Scientist: The target is an N-acetyltransferase from Actinomycetes: MPEPLRITGDGLVLREWTSEDLPVMVELFDDPAVAHRTPLVSPFDEAAARDYLQAIRESEGKRINLAITTDGLRPLGEILLSLTRGTIGYAVGAVHRGQGLAPRATRLLTEYAHTTLGLPRVLLQIEPDNGPSVAVADRLGFRLTDEEPEYVTGKGGRAYTLLTWAHETEG

The starting design is an 85-residue minibinder: SLADDDSVSDAELRRLFNKALPFMARMFGGTAEEIYGALEAELAELRAAPDTPANRIRIRRIRRIMGRMIEDGPDYLLSFGFNLI

Computed backbone of the complex, before any changes:
């Protein structure tokens, strides 16, 4: 069995989810903001958490999903990287928001993607009205691209637009 | 790719989506069908509307989303939903 992925830096430990995390995963993701901004099932109960963890395990080679922790123990959120698309996403637990977790985790995973995985380009796709996430992209040196907006239909038929920000090693 | 294949009918896209749906439902429950159904409703409205360049572009965008949901499933949906800080 390969060693579990673990990325350490900036006061964080990003690590793989385990079955022991399921109660905390429910706590983090059974949340109105998660229901609104993510495709995750709502309510997000223990059965949903088991299904999500199983789907994470089945996505090996296509997507990396990591718990955001400070000490490797209690998850405070999730950060993910699609290997097929090059996109990073994150969801910080409601009580942990505003503590700089997302920018720190994004920096770590972006660096890992470039240096360890050899990805020349890492993407964030962000609604223009998501000011906090736009600020993260800007702070971390992501550049707004001239790619066409991604037109998305979400839960309840909600139509919205994502702009693509890119971080490149060398262009 | 399916996202760029204009020869595939709307009915064939729905059939392919139905085959892919159980794969997506594990992570998202009823959300994938809800999204696809909304896309179908908008597509039906556009096909009934005047055949203008603007409407042709909107049809292509919707069909591109449909194709990516079928082919890339969970990765596509997760790429657009995780920006909570």
């Amino acid at each position: 069995m390969p060693e579990p992925l673990r990325i350490t830096g900036d006061g964080l430990v990003l690590r793989e989810w385990t079955s022991e995390d399921l109660p905390v995963m429910v706590e983090l993701f059974d949340d109105p903001a998660v229901a609104h901004r993510t495709p995750l099932v709502s309510p997000f109960d223990e059965a949903a958490a088991r299904d999500y963890l199983q789907a994470i395990r089945e996505s090996e080679g296509k997507r990396i999903n990591l718990a955001i922790t400070t000490d490797g123990l209690r998850p405070l959120g999730e950060i993910l990287l699609s290997l097929t698309r090059g996109t990073i996403g994150y969801a910080v637990g409601a009580v942990h928001r505003g503590q700089g977790l997302a920018p720190r985790a994004t920096r770590l995973l972006t660096e890992y993607a470039h240096t360890t995985l050899g990805l020349p380009r890492v993407l964030l796709q962000i609604e223009p009205d998501n000011g906090p996430s736009v600020a993260v992209a800007d702070r971390l040196g992501f550049r707004l691209t001239d790619e066409e907006p991604e037109y998305v239909t979400g839960k309840g038929g909600r139509a919205y637009t994502l702009l693509t920000w890119a971080h490149e090693t060398e262009g | 790719s399916l996202a760029d294949d204009d020869s595939v009918s709307d009915a064939e896209l729905r059939r392919l989506f139905n085959k892919a749906l159980p794969f997506m439902a594990r992570m998202f429950g009823g959300t994938a069908e809800e999204i696809y159904g909304a896309l179908e409703a908008e597509l039906a409205e556009l096909r009934a509307a005047p055949d203008t360049p603007a409407n042709r572009i909107r049809i292509r965008r919707i069909r591109r989303i449909m194709g990516r949901m079928i082919e890339d499933g969970p990765d596509y949906l997760l790429s657009f939903g995780f920006n909570l800080i």

How does it sit?

Colleague: All structures and effects here are computed rather than measured, resting on a prediction model's assessment of the interface. The binder's first helix lies against target Pro39, Leu40 and Tyr52, while its second and third meet the stretch from target Tyr151 to Gly156. The fourth leads into a tail whose backbone hydrogen-bonds to target Tyr90, Val92 and Gly98.

Scientist: With that as the template, what does Leu78Gln do? The leucine, in the fourth helix, rests against target Arg63.

Colleague: Predicted binding is unchanged. Glutamine hydrogen-bonds to target Tyr52 and touches target Leu80, perhaps an even trade.

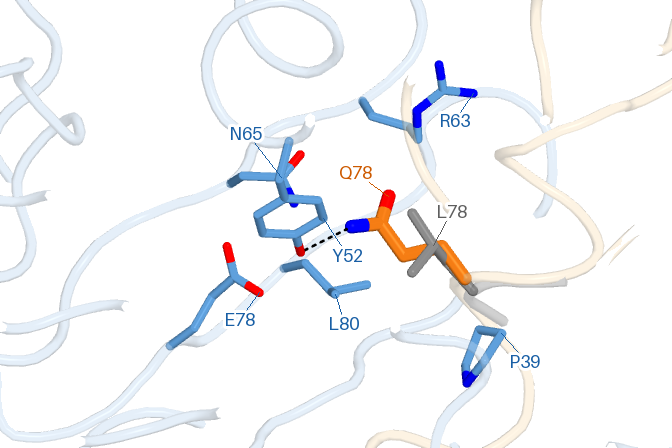
Leu78Gln, with the old side chain gray, the new one orange, and target residues including Tyr52, Arg63 and Leu80 blue. In every panel, a dashed line is a polar contact in that particular model; some don't hold up in repeat predictions, and the text doesn't count them.

Scientist: And Arg61Gln, where the third helix meets target Tyr151?

Colleague: It is predicted to be tolerated. Glutamine keeps that contact, which apparently needs no positive charge.

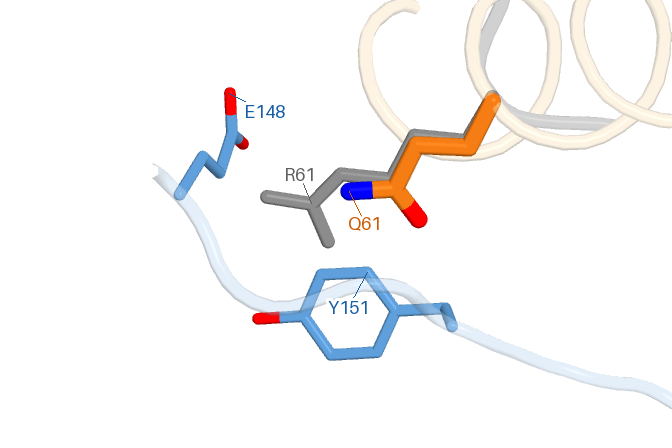
Arg61Gln beside target Glu148 and Tyr151.

Scientist: What about Asp75Glu/Ile85Tyr? The fourth-helix aspartate forms a salt bridge with target Arg63 and a hydrogen bond with Thr84. The terminal isoleucine sits among target Tyr90, Ala102, Pro132 and Val136.

Colleague: The modelled interface holds steady. Glutamate keeps the salt bridge and reaches target Lys62, while tyrosine retains only target Tyr90 and Pro132. The terminus may have some latitude.

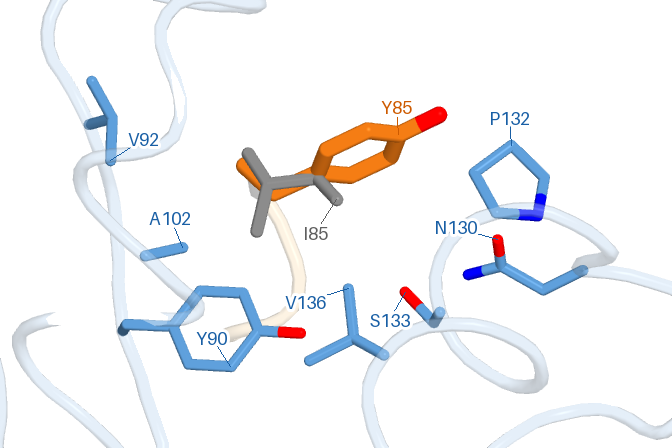
Ile85Tyr with target Tyr90, Ala102, Pro132 and Val136.

Scientist: Ser79Tyr/Phe80Leu alters the fourth helix. Serine hydrogen-bonds to target Arg85 and Thr87, and phenylalanine contacts target Glu150, Val152 and Leu162. What happens?

Colleague: Expected affinity stays about the same. Tyrosine hydrogen-bonds to target Arg85 and Gln125. Leucine still touches target Val152, and its backbone bonds to target Tyr160. Gains may offset losses.

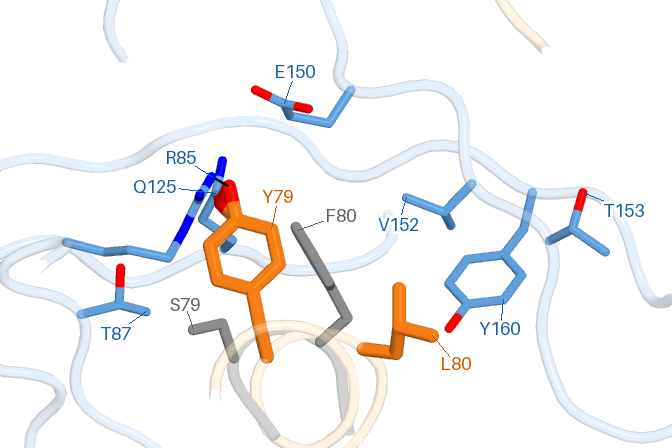
Ser79Tyr/Phe80Leu near target Arg85, Gln125, Val152 and Tyr160.

Scientist: And Leu84Met? This tail leucine nestles among target Ala33, Val34, Arg37 and Ala91, with backbone bonds to target Tyr90 and Val92.

Colleague: Predicted binding is unchanged, so the starting design remains the template. Methionine keeps only target Arg37, and the contacts don't explain why that costs so little.

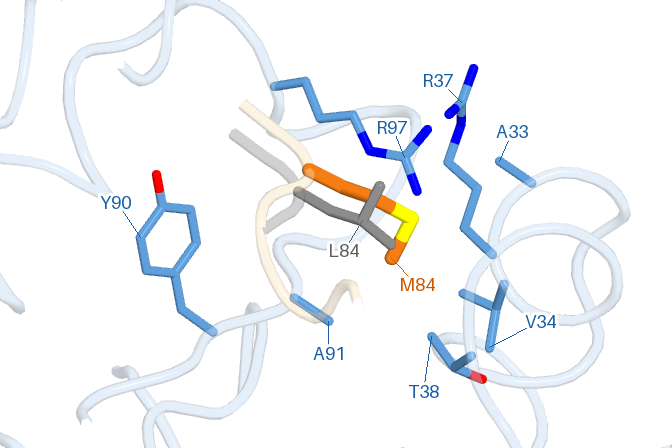
Leu84Met with target Ala33, Val34, Arg37 and Ala91.

Scientist: How does Ile35Arg/Asp75Glu fare? The second-helix isoleucine lies on target Thr153 and Gly154, and the aspartate engages target Arg63 and Thr84.

Colleague: This variant is expected to reduce affinity. Its placement is too uncertain to describe contacts. Since Asp75Glu is tolerated in another pairing, the long, charged arginine is the likelier cause, though neither mutation appears alone.

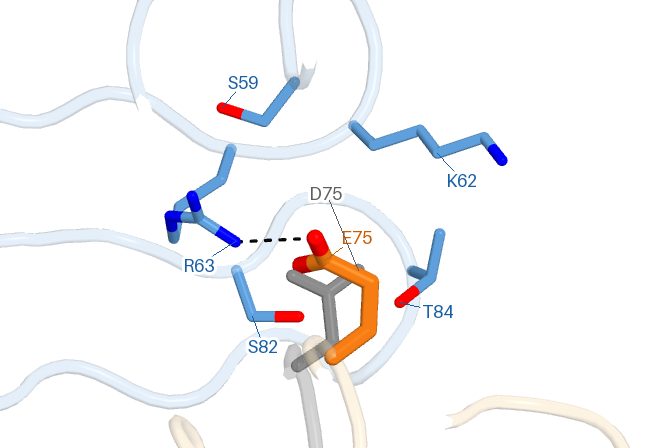
Asp75Glu near target Lys62, Arg63 and Thr84.

Scientist: What of Ala38Leu/Phe80Ile? The second-helix alanine only grazes target Thr153, while the phenylalanine meets target Glu150, Val152 and Leu162.

Colleague: The modelled interface improves, and this variant becomes the template. Leucine reaches target Gly156. Isoleucine keeps target Val152 and Leu162 but leaves Glu150. Longer reach at one position or a neater hydrophobic fit at the other could be responsible, but their effects can't be separated.

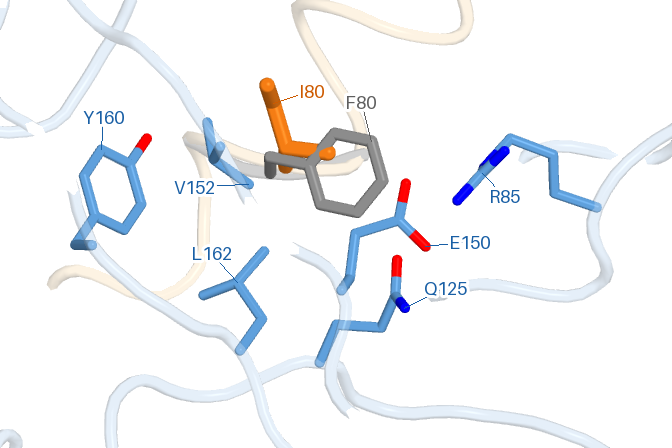
Phe80Ile among target Glu150, Val152 and Leu162.

Scientist: On this template, binder Arg61 both touches and hydrogen-bonds to target Tyr151. What does Arg61Gln do here?

Colleague: It leaves predicted binding unchanged and isn't kept. Glutamine touches the ring without the hydrogen bond, suggesting that bond contributes little.

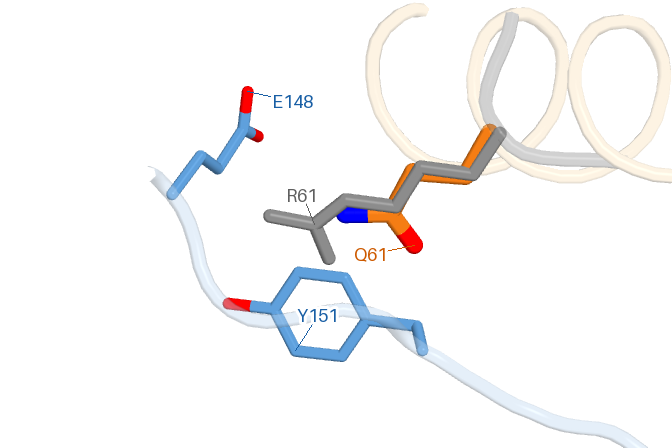
Arg61Gln with target Glu148 and Tyr151.

Scientist: And Phe28Tyr, where the first helix covers target Pro39 and Leu40?

Colleague: That mutation is predicted to be damaging. Tyrosine touches the same residues, so contacts alone don't explain it. Its hydroxyl may be poorly accommodated on this nonpolar patch.

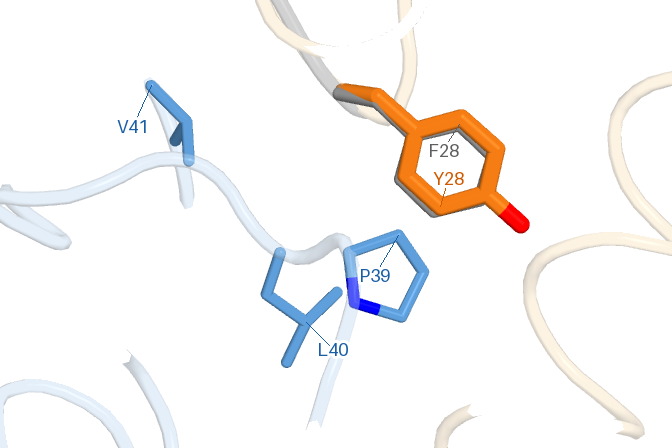
Phe28Tyr against target Pro39, Leu40 and Val41.

Scientist: Consider Thr31Tyr/Phe82Ser. The second-helix threonine touches target Pro39 and Lys155. The tail phenylalanine is surrounded by target Thr38, Leu40, Leu80, Gly89, Tyr90 and Ala91.

Colleague: Predicted binding is reduced. Tyrosine keeps threonine's partners and adds target Gly154, but serine only brushes the pocket and loses the backbone bond to target Tyr90. Emptying that pocket is a plausible cause, although the tyrosine could contribute.

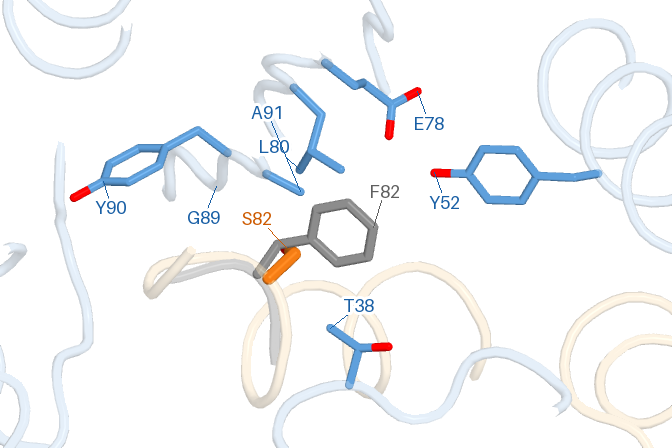
Phe82Ser with target Thr38, Leu80, Gly89, Tyr90 and Ala91.

Scientist: What does Leu78Gln do on the current template, where the leucine contacts target Tyr52 and Arg63?

Colleague: Here it is expected to enhance affinity, and it joins the template. Glutamine lies against target Leu80, while binder Asp75 and Ser79 settle against target Arg63 and Arg85, respectively. The same mutation is neutral in the starting design, so its benefit may depend on how the helix sits with Ala38Leu/Phe80Ile present.

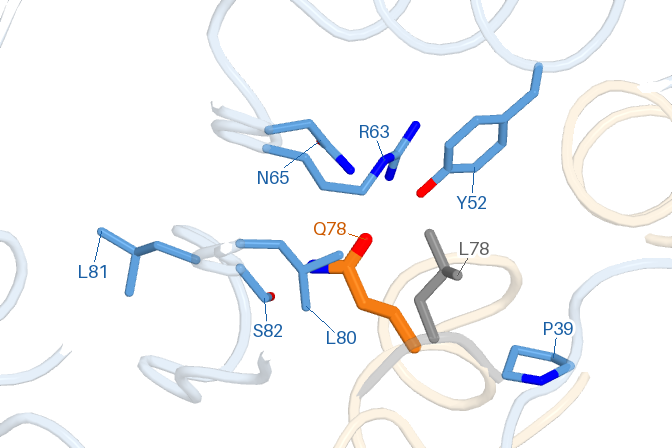
Leu78Gln near target Tyr52, Arg63 and Leu80.

Scientist: And Asp72Tyr/Leu84Glu? The third-helix aspartate forms a salt bridge with target Arg85, and the leucine occupies the patch around target Val34 and Ala91.

Colleague: The modelled interface deteriorates. Tyrosine touches target Arg85 but cannot pair with its charge. Glutamate leaves the patch, skimming target Asn130 and Ser133, and the tail loses backbone bonds. Either the lost salt bridge or a charge ill-suited to the largely nonpolar patch could explain it.

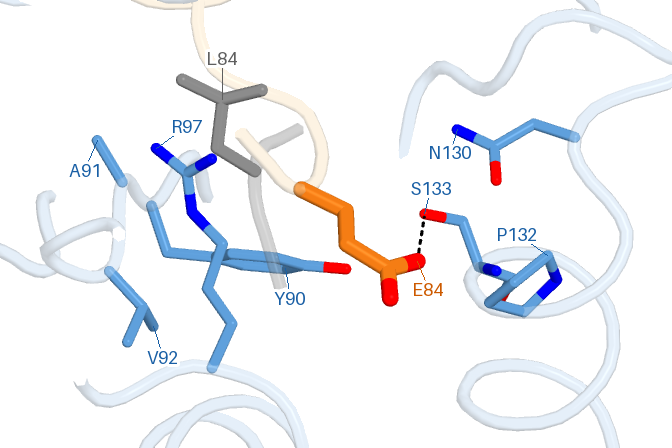
Leu84Glu with target Tyr90, Ala91, Asn130 and Ser133.

Scientist: What about Ile65Gln? This third-helix isoleucine leans on target Tyr151 and Val152.

Colleague: Predicted binding is greatly improved, and the mutation is carried forward. Glutamine lies along target Val152 and Thr153 and hydrogen-bonds to the latter's backbone. Its amide probably satisfies an exposed backbone group, which a hydrocarbon side chain cannot do.

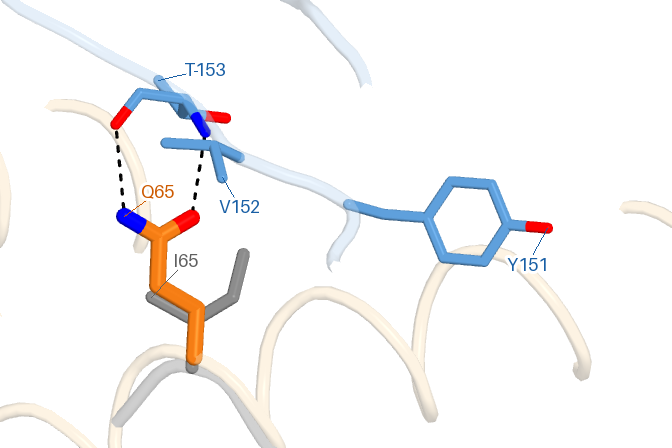
Ile65Gln beside target Tyr151, Val152 and Thr153.

Scientist: How about Arg61Trp, with the arginine still resting on target Tyr151?

Colleague: It is predicted to be tolerated, without displacing the template. Tryptophan touches target Glu148 as well as Tyr151. With arginine, glutamine and tryptophan faring alike, this position seems undemanding.

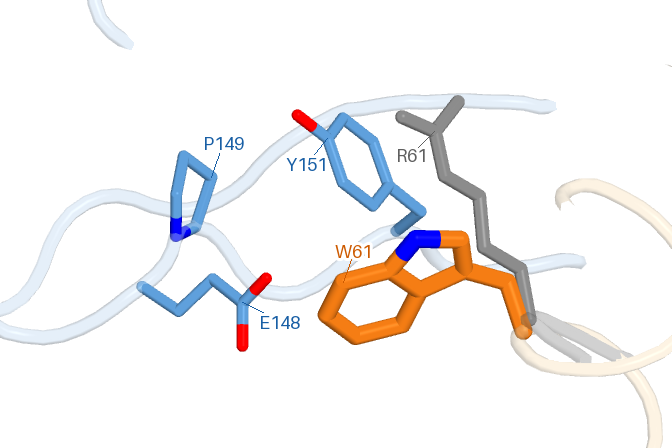
Arg61Trp near target Glu148, Pro149 and Tyr151.

Scientist: And Gln65Val, at the glutamine contacting target Val152 and Thr153?

Colleague: Expected affinity falls sharply. Valine scarcely reaches target Tyr151 and Val152, and the hydrogen bond disappears. That supports the inference that length and a polar tip matter here.

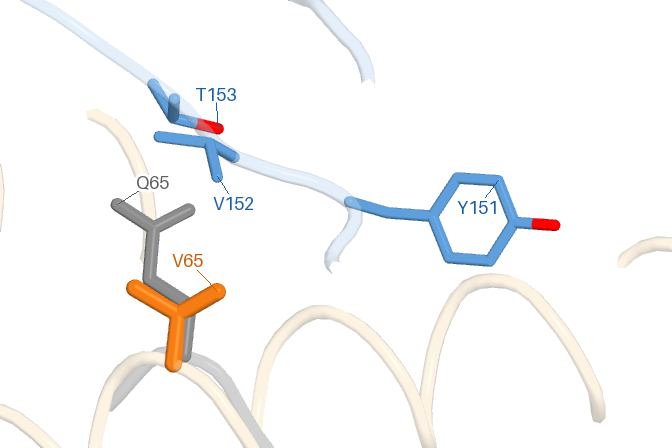
Gln65Val with target Tyr151, Val152 and Thr153.

Scientist: Which design is best overall?

Colleague: The one carrying Ala38Leu/Ile65Gln/Leu78Gln/Phe80Ile, with a confidently modelled interface and predicted binding greatly improved over the start: SLADDDSVSDAELRRLFNKALPFMARMFGGTAEEIYGLLEAELAELRAAPDTPANRIRIRRIRRQMGRMIEDGPDYLQSIGFNLI

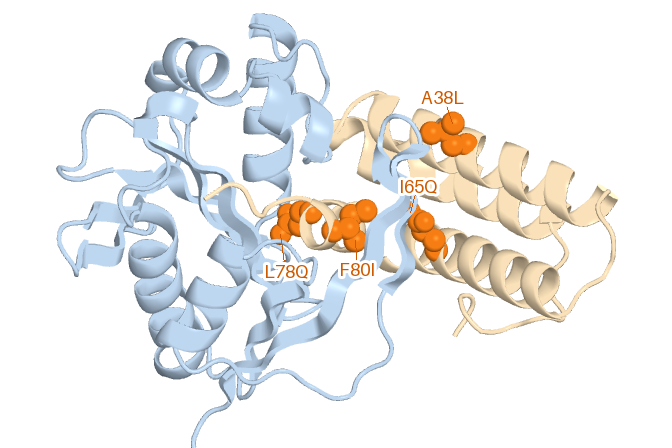
The final complex, with the target pale blue, the binder pale orange and the side chains that differ from the start as orange spheres.

Scientist: So what does this target want from a binder?

Colleague: The predictions most clearly favor glutamine at binder position 65, reaching the backbone of target Thr153. They also favor binder Leu38 and Ile80 as a pair, though Leu38 makes no clear contact in the final model, and Gln78 in their company.

The modelled hydrophobic anchors are binder Phe28, on target Pro39 and Leu40, and binder Phe82 and Leu84, in a tail that pairs with the backbone of target Tyr90. Methionine is tolerated at binder position 84, and positions 61, 75, 79 and 85 show some freedom.

The predictions argue against tyrosine at binder position 28 and branched hydrophobic residues at 65. Less certainly, because each comes from a paired mutation, they discourage charge at 35 or 84, a small polar residue at 82, and losing the acid at 72.